# Reading the interface between a minibinder and a Panacea domain

The target is an antitoxin SocA-like Panacea domain-containing protein from Bacteroidota, or possibly one domain of it.

Target sequence: MTTYDSTVVAKYLLALAYKKGIVLNVTKVQKLLFIAYGYFLARYNHVLLDEKPKAWPFGPVFPKTRKGVDFDKVIEVSDDSLKEIAGDPAVTEALNKIIDNYAPFSATQLSDWSHMPGSPWDKTTKETSFTWNQPIPNEYIKEYFSEIEI

Starting minibinder, 93 residues: MSRAYARRAFRRFYERARALAASGDYRALRRLIRQFIREMLRENPSRDELLEQFEEQLFDFAEASEGDPEEFDAVARIMWEFFRVFLEIRREQ

Predicted starting complex, target first:
Amino acid sequence: MTTYDSTVVAKYLLALAYKKGIVLNVTKVQKLLFIAYGYFLARYNHVLLDEKPKAWPFGPVFPKTRKGVDFDKVIEVSDDSLKEIAGDPAVTEALNKIIDNYAPFSATQLSDWSHMPGSPWDKTTKETSFTWNQPIPNEYIKEYFSEIEI
Amino acid sequence: MSRAYARRAFRRFYERARALAASGDYRALRRLIRQFIREMLRENPSRDELLEQFEEQLFDFAEASEGDPEEFDAVARIMWEFFRVFLEIRREQ
């Protein structure tokens, strides 16, 4: 299984959403990417994105994806930059499911969810040595997503 | 509320917020944040749309400062106080 550039995964998520007629902003993209990251850890024991999610005040984020994504431009699934990831059926199936199930939630609902007691973000921010932008341990993410159904 | 108007309003707020955070006057910072959120809710009654727009703006500043730990910490402080004040206002409704 492939570990992709985090920006490529973000672009593919946006392209799949666009194909469904769904517009995602930067904040929703971050939350859906985190769900995808956790899903692959729990289901496949695999790191999907080449960037660890960081603990920010508004929840888990992948900071580099903002730099590489132009939310004012449409990117389609046929774009040459997506050729490799679009040929990965495990990623395509997972991202479509995540969009269908979680894109309907509001920014507030997704933020509240990411802050819930026992979440990977919550456990990370309660560590004695915690500082903002600290990576969220894959161990916390895998454990959490192993106990829930996507 | 137009995206351009929200962006300009947020920039003015952020400049003031950074000054208060730098001076360590967190009570004044929280008061500024509360005033800003209440003003913006008058212009746009949807709390979810407001949060989304300001999350995007704060995200942009935080991403731009990630390589500078001191700058990032300042932005993160504003984000955290913003989030807390927003929750307080939501509970008052």
């Amino acid at each position: 299984m492939t570990t992709y550039d985090s920006t490529v995964v973000a672009k593919y998520l946006l392209a799949l959403a666009y194909k469904k007629g769904i517009v995602l902003n930067v904040t929703k993209v971050q939350k859906l990417l985190f769900i995808a990251y956790g899903y692959f850890l729990a289901r496949y024991n695999h790191v999907l994105l080449d960037e660890k999610p960081k603990a920010w005040p508004f929840g888990p984020v992948f900071p580099k994806t903002r730099k590489g994504v132009d939310f004012d431009k449409v990117i389609e699934v046929s774009d040459d930059s997506l050729k490799e990831i679009a040929g990965d059926p495990a990623v395509t199936e997972a991202l479509n499911k995540i969009i269908d199930n979680y894109a309907p939630f509001s920014a507030t609902q997704l933020s509240d969810w990411s802050h819930m007691p026992g979440s990977p973000w919550d456990k990370t921010t309660k560590e004695t040595s915690f500082t903002w932008n600290q990576p969220i341990p894959n161990e916390y993410i895998k454990e959490y997503f192993s106990e829930i159904e996507i | 509320m137009s995206r351009a108007y929200a962006r300009r309003a947020f920039r003015r707020f952020y400049e003031r917020a950074r000054a208060l955070a730098a001076s360590g006057d967190y009570r004044a910072l929280r008061r500024l944040i509360r005033q800003f959120i209440r003003e913006m809710l008058r212009e746009n009654p949807s709390r979810d749309e407001l949060l989304e727009q300001f999350e995007e703006q704060l995200f942009d500043f935080a991403e731009a400062s990630e390589g500078d730990p001191e700058e990032f910490d300042a932005v993160a402080r504003i984000m955290w106080e913003f989030f807390r004040v927003f929750l307080e206002i939501r509970r008052e409704q």

Every structure here is a prediction, and every shift in binding is a computed judgment of that structure, with nothing measured.

The site has a nonpolar middle, formed by the target's Trp56, Pro57, Phe58 and Trp132. Polar target residues surround it, including Asn25, Thr27, Ser106, Thr108, Asp112 and the basic pair Arg66 and Lys67. The binder meets this surface with helices 3 and 4. Each mutant is made from the best binder so far, called the template.

## Helix 3 beside the target's Asn25 and Thr27

The first mutant has glutamine in place of Glu52, valine in place of Glu55 and threonine in place of Ala76. In the template, Glu52 touches target Asn25 and Ala107, Glu55 lies against target Thr27 and Phe58 and forms a salt bridge with Lys31, and Ala76 meets target Pro57 and Trp132. The predicted interaction is essentially undisturbed by these changes, so the template stays. Gln52 still hydrogen-bonds to Asn25, Val55 retains only Phe58, and Thr76 keeps alanine's partners. The Lys31 salt bridge appears dispensable.

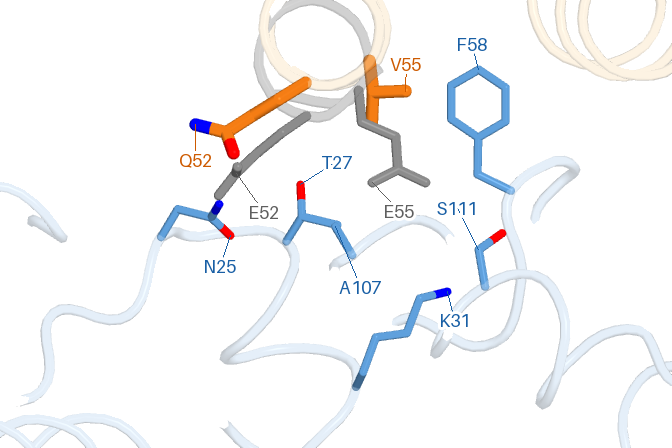
Glutamine in place of Glu52 and valine in place of Glu55, with old side chains gray, new ones orange, and target residues, including Asn25, Lys31 and Phe58, blue. Throughout, dashed lines are the polar contacts of just the one model drawn; the discussion ignores those that don't recur across predictions.

Next comes proline in place of Glu55, the same neighbor of target Thr27, Lys31 and Phe58. With this change, the binder's predicted hold loosens. Pro55 touches only Phe58, and binder Asp48 loses its hydrogen bond to target Thr108. Valine gives up the same contacts at position 55 without evident cost, so the likely trouble is the backbone: proline lacks the amide hydrogen that a regular helix uses.

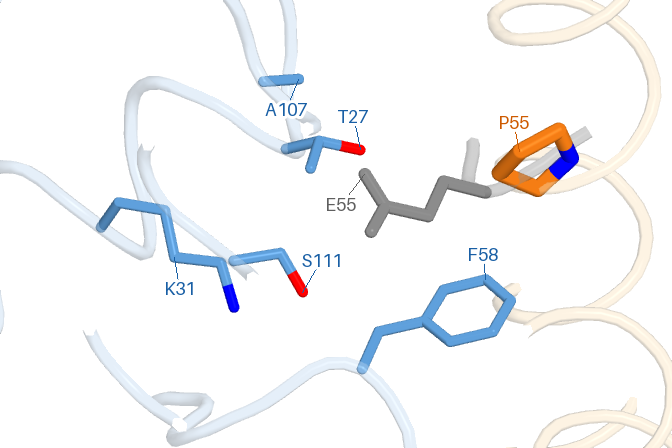
Proline in place of Glu55, near target Thr27, Lys31 and Phe58.

## Helix 4 beside the target's Asp112 and His115

This mutant has tryptophan in place of Phe83, glutamine in place of Leu87 and alanine in place of Arg90. Phe83 rests on target Phe58 and His115, Leu87 grazes target Asp112, and Arg90 pairs with that aspartate while touching target Thr108. For this variant, predicted binding improves, and it becomes the template. Trp83 additionally reaches target Ser111, Gln87 hydrogen-bonds to Asp112, and Ala90 makes no lasting contact. A broader ring or a polar partner for the aspartate could help, but this mutant cannot separate them.

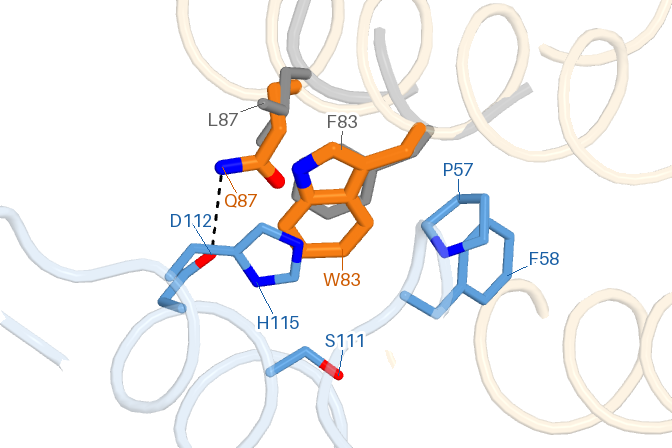
Tryptophan in place of Phe83 and glutamine in place of Leu87, near target Phe58, Ser111, Asp112 and His115.

## The early turns of helix 3

Aspartate in place of Glu55 shortens the acid that meets target Thr27, Lys31 and Phe58. The mutant likely ranks alongside the template as a binder and is not kept. Asp55 hydrogen-bonds to Thr27 and still touches Phe58, but loses the salt bridge. Binder Leu51, Phe54 and Phe82 settle against Phe58 as Leu58 leaves it, so gains and losses may cancel.

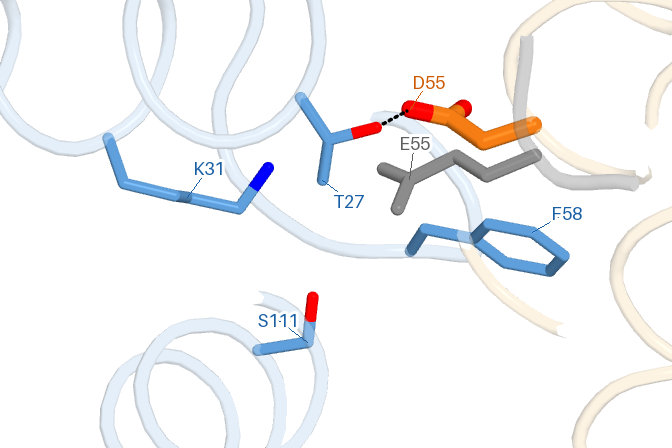
Aspartate in place of Glu55, near target Thr27, Lys31 and Phe58.

Asparagine in place of Asp48 removes the charge from a residue that hydrogen-bonds to target Ser106 and Thr108. Computed affinity comes out flat, and the template stays. Asn48 keeps only the Thr108 bond, which suggests that neither the charge nor the Ser106 bond matters much.

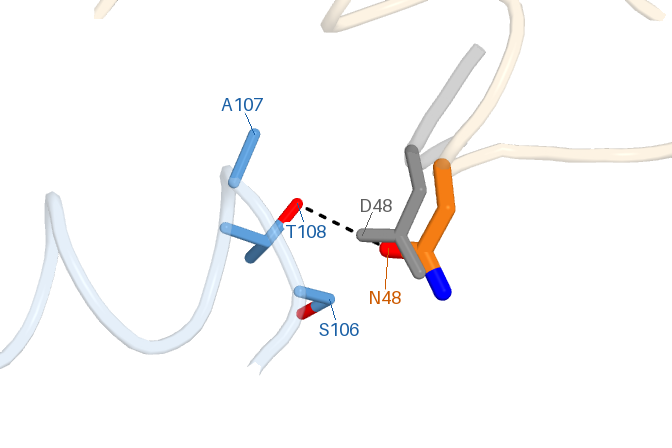
Asparagine in place of Asp48, near target Ser106, Ala107 and Thr108.

## The nonpolar middle and its borders

The next mutant combines aspartate in place of Glu56, arginine in place of Glu66 and aspartate in place of Ala76. On the target, Glu56 touches Val26, Glu66 touches Pro63, and Ala76 touches Pro57 and Trp132. Due to these changes, the modelled interaction is severely undermined. The binder shifts on the target: Asp56 pairs with target Arg66, the binder's new arginine finds no stable partner, and Asp76 leaves Pro57 while gaining a backbone hydrogen bond with Trp132. Stripping water from a carboxylate beside nonpolar rings is costly, making Asp76 a plausible cause, though the other changes may contribute.

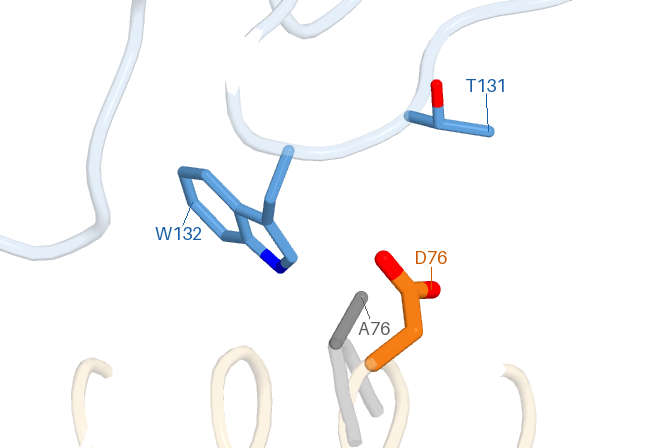
Aspartate in place of Ala76, near target Thr131 and Trp132, with the old binder laid onto the new pose.

Leucine in place of Trp83 removes the ring lying against target Phe58, Ser111 and His115. The predicted hold is about unchanged, and tryptophan stays. Leu83 touches only Phe58, so nonpolar contact there may be enough. This also cautions against crediting the earlier gain to tryptophan alone.

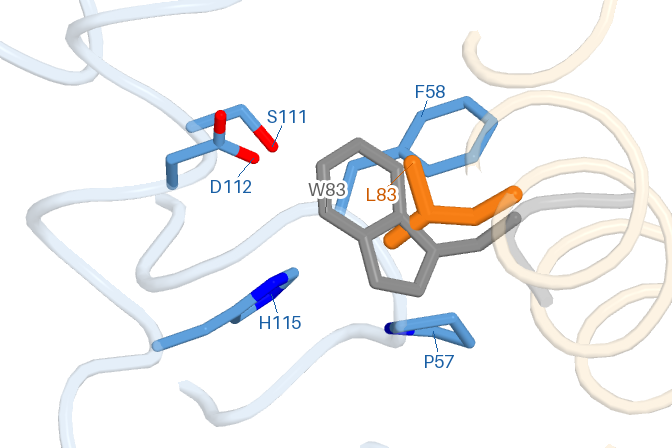
Leucine in place of Trp83, near target Phe58, Ser111 and His115.

Now take aspartate in place of Glu56, leucine in place of Phe72 and aspartate in place of Met79. Glu56 meets target Val26, Phe72 meets target Trp56, Trp132 and Asn133, and Met79 covers target Pro57 and Phe58. For this variant, predicted binding deteriorates sharply. Asp56 scarcely reaches the target, Leu72 keeps only Trp132, and Asp79 keeps only Phe58. Once again a charge faces a nonpolar ring, a likely penalty that cannot be separated from the other lost packing.

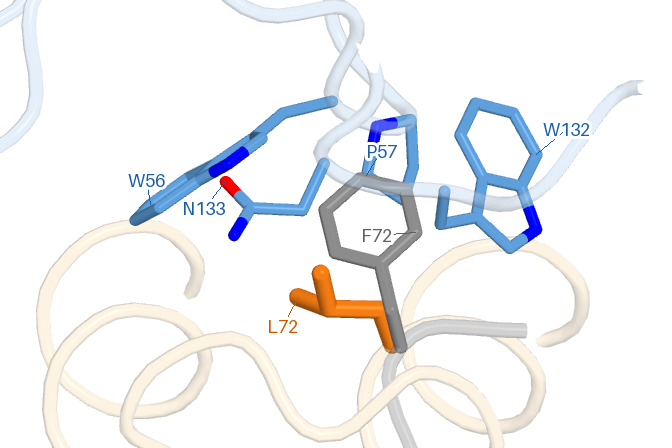
Leucine in place of Phe72, near target Trp56, Trp132 and Asn133, with the old binder laid onto the new pose.

## Along helix 3 and into helix 4

This mutant has proline in place of Asp48, alanine in place of Glu63 and lysine in place of Glu66. Asp48 bonds to target Ser106 and Thr108, Glu63 lies along target Arg66 and Lys67, and Glu66 touches target Pro63. With these changes, the binder likely ranks below the template. Pro48 loses contact, Ala63 only brushes the target, and Lys66 sits close to target Lys67. Repulsion between the lysines and the missing hydrogen bonds are both reasonable explanations.

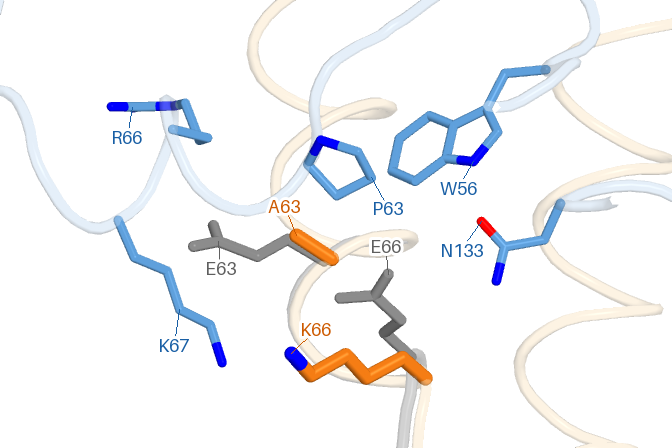
Alanine in place of Glu63 and lysine in place of Glu66, near target Pro63, Arg66 and Lys67.

Next are asparagine in place of Glu52, isoleucine in place of Phe59 and methionine in place of Phe72. Glu52 meets target Asn25 and Ala107; Phe59 meets target Val26, Gln30, Trp56 and Val61; and Phe72 meets target Trp56, Trp132 and Asn133. Computed affinity stays level, so the template remains. Asn52 adds hydrogen bonds to target Val26 and Thr27, Ile59 rests on target Trp56 and Arg66, and Met72 disengages. The new bonds may offset lost packing, or that packing may contribute little.

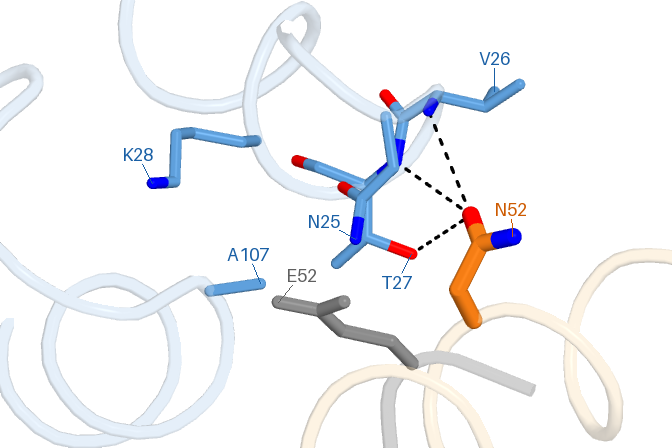
Asparagine in place of Glu52, near target Asn25, Val26 and Thr27.

Threonine in place of Glu52 and alanine in place of Phe72 revisit those positions, together with valine in place of Asp73, which skims target Trp132. Predicted affinity is again flat, and nothing is carried forward. Thr52 touches target Asn25, while Ala72 and Val73 have no lasting partners. The ring at position 72 therefore seems optional, despite its aromatic neighbors.

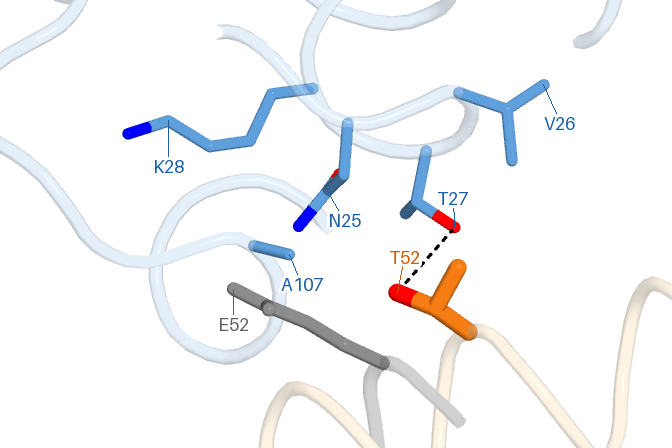
Threonine in place of Glu52, near target Asn25, Thr27 and Ala107.

The binder is next altered by lysine in place of Glu66, alanine in place of Glu71 and glutamine in place of Met79. Glu66 touches target Pro63, Glu71 has no regular target partner, and Met79 covers target Pro57 and Phe58. The modelled grip is greatly loosened. Lys66 and Ala71 make no stable contact, and Gln79 keeps Pro57 but loses Phe58. Both mutants with a polar residue at position 79 fare badly, suggesting a need for nonpolar character, although neither isolates that change.

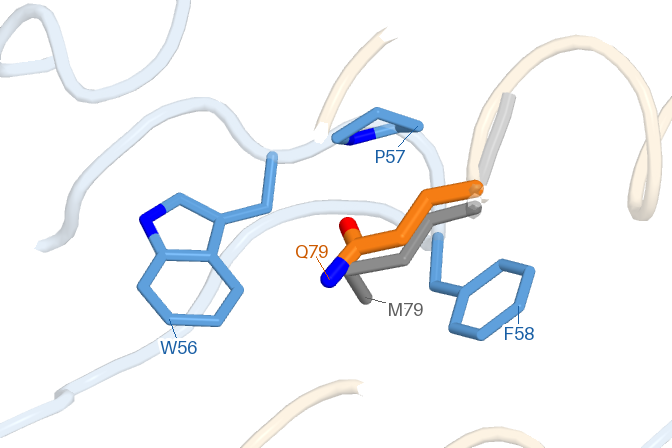
Glutamine in place of Met79, near target Trp56, Pro57 and Phe58.

## Around the target's Trp56 and Lys67

Phenylalanine in place of Ala76 puts a ring where a methyl group meets target Pro57 and Trp132. Due to this change, the predicted interaction is reinforced, and the mutant becomes the template. Phe76 keeps both partners and adds target Trp56 and Asn133, while binder Phe72 withdraws from Trp56 and Trp132. The ring probably fills nonpolar space that alanine leaves open. That fits the earlier mutants, in which small threonine accompanies no shift and charged aspartate a large loss.

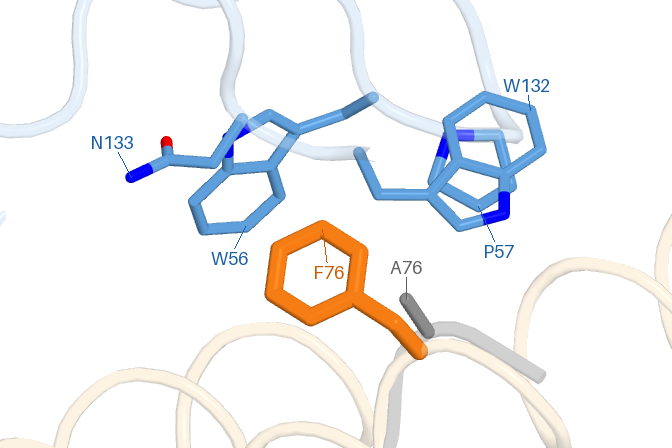
Phenylalanine in place of Ala76, near target Trp56, Pro57, Trp132 and Asn133.

Tyrosine in place of Glu63 replaces an acid that touches target Lys67 and now forms a salt bridge with target Arg66. The computed hold is much the same, and glutamate stays. Tyr63 lies against target Pro63 and Lys67, perhaps making up in packing what it loses in charge pairing.

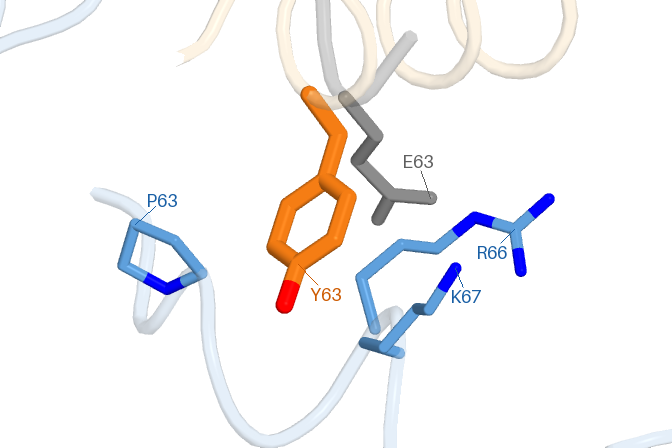
Tyrosine in place of Glu63, near target Pro63, Arg66 and Lys67.

## On and off the contact face

This mutant has glutamate in place of Tyr5 and histidine in place of Ala22, both in helix 1, plus asparagine in place of Ala74 in helix 4. None of the old residues steadily touches the target. Binding is predicted to persist about unchanged, and the template stays. The new residues make no steady contact either, which probably explains the tolerance.

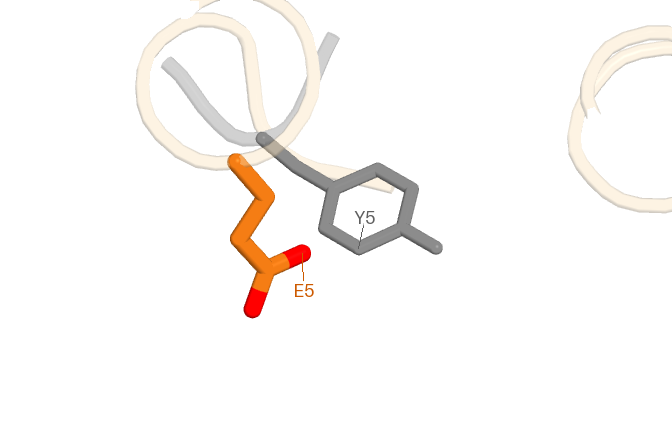
Glutamate in place of Tyr5, with no target residue close enough to draw.

Next come tryptophan in place of Asp60, leucine in place of Phe76 and asparagine in place of Trp83. Asp60 pairs with target Arg66; Phe76 sits among target Trp56, Pro57, Trp132 and Asn133; and Trp83 meets target Phe58, Ser111 and His115. With these changes, the binder likely ranks far below the template. Trp60 merely grazes Arg66, Leu76 loses Asn133, and Asn83 keeps only Phe58. Leucine at position 83 is tolerated with that same contact, so any cost from asparagine probably reflects its polarity. The lost salt bridge and the smaller residue at 76 may also matter.

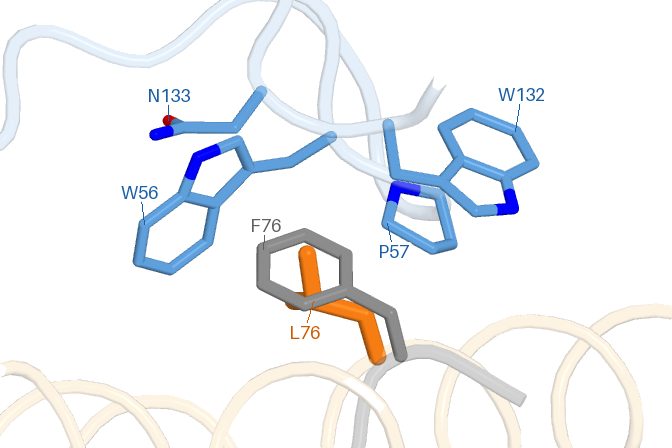
Leucine in place of Phe76, near target Trp56, Pro57, Trp132 and Asn133.

Another mutant has proline in place of Ala4 in helix 1, alanine in place of Ile37 in helix 2 and aspartate in place of Glu55. Of the old residues, only Glu55 steadily meets the target, at Thr27 and Phe58. Computed affinity goes up, and all three changes are kept. Asp55 retains those partners and adds a salt bridge and a backbone hydrogen bond with target Arg66, while binder Phe54 and Phe82 gain contact with Phe58. Pro4 and Ala37 stay off the interface. The new pairing may help, but aspartate alone is neutral on an earlier template, so any benefit may depend on Phe76 or on the accompanying changes.

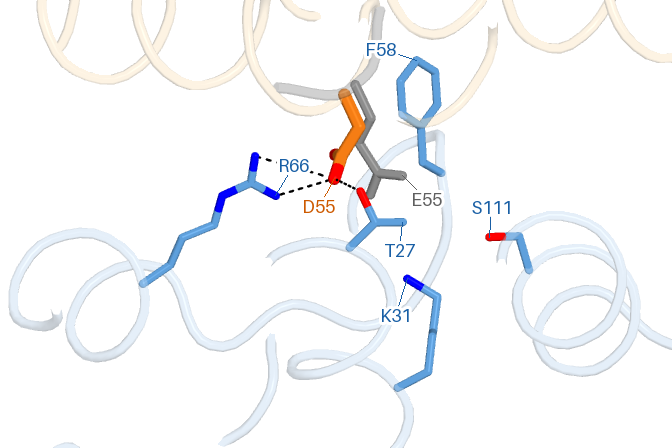
Aspartate in place of Glu55, near target Thr27, Phe58 and Arg66.

## The interface as a whole

This last mutant is the best design overall, with predicted binding far better than at the start. It carries Pro4, Ala37, Asp55, Phe76, Trp83, Gln87 and Ala90.

Final sequence: MSRPYARRAFRRFYERARALAASGDYRALRRLIRQFAREMLRENPSRDELLEQFDEQLFDFAEASEGDPEEFDAVFRIMWEFWRVFQEIAREQ

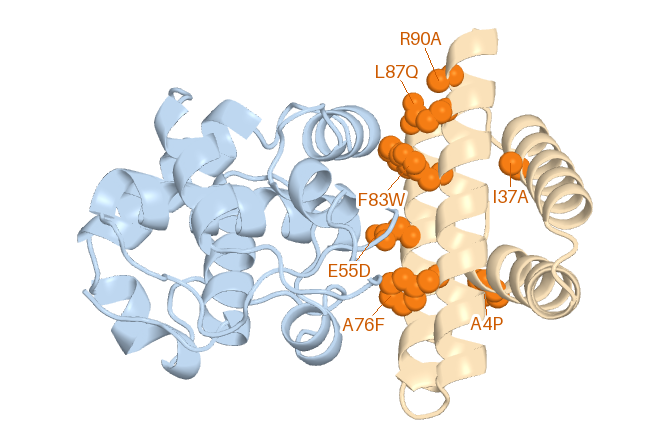
The whole final complex, with the target pale blue, the binder pale orange and side chains that differ from the start as orange spheres.

The predictions favor a nonpolar face on helix 4 covering the target's Trp56, Pro57, Phe58 and Trp132. Phenylalanine at binder position 76 has the clearest support, since it helps as a single change. Combined changes point to methionine at 79, and either tryptophan or leucine serves at 83. Binder Trp80 also lies against this surface, though no mutant tests it.

Around that center, the favored design offers complementary polar groups: Gln87 for target Asp112, Asp55 for target Thr27 and Arg66, and a hydrogen-bonding residue at 48 for target Thr108. Binder positions 52, 59, 63 and 72 appear to allow some freedom. The predictions argue against proline at 55 and, less directly, against charge at 76, polar residues at 79, a small polar residue at 83, and positive charge at binder position 66, near the target's Lys67.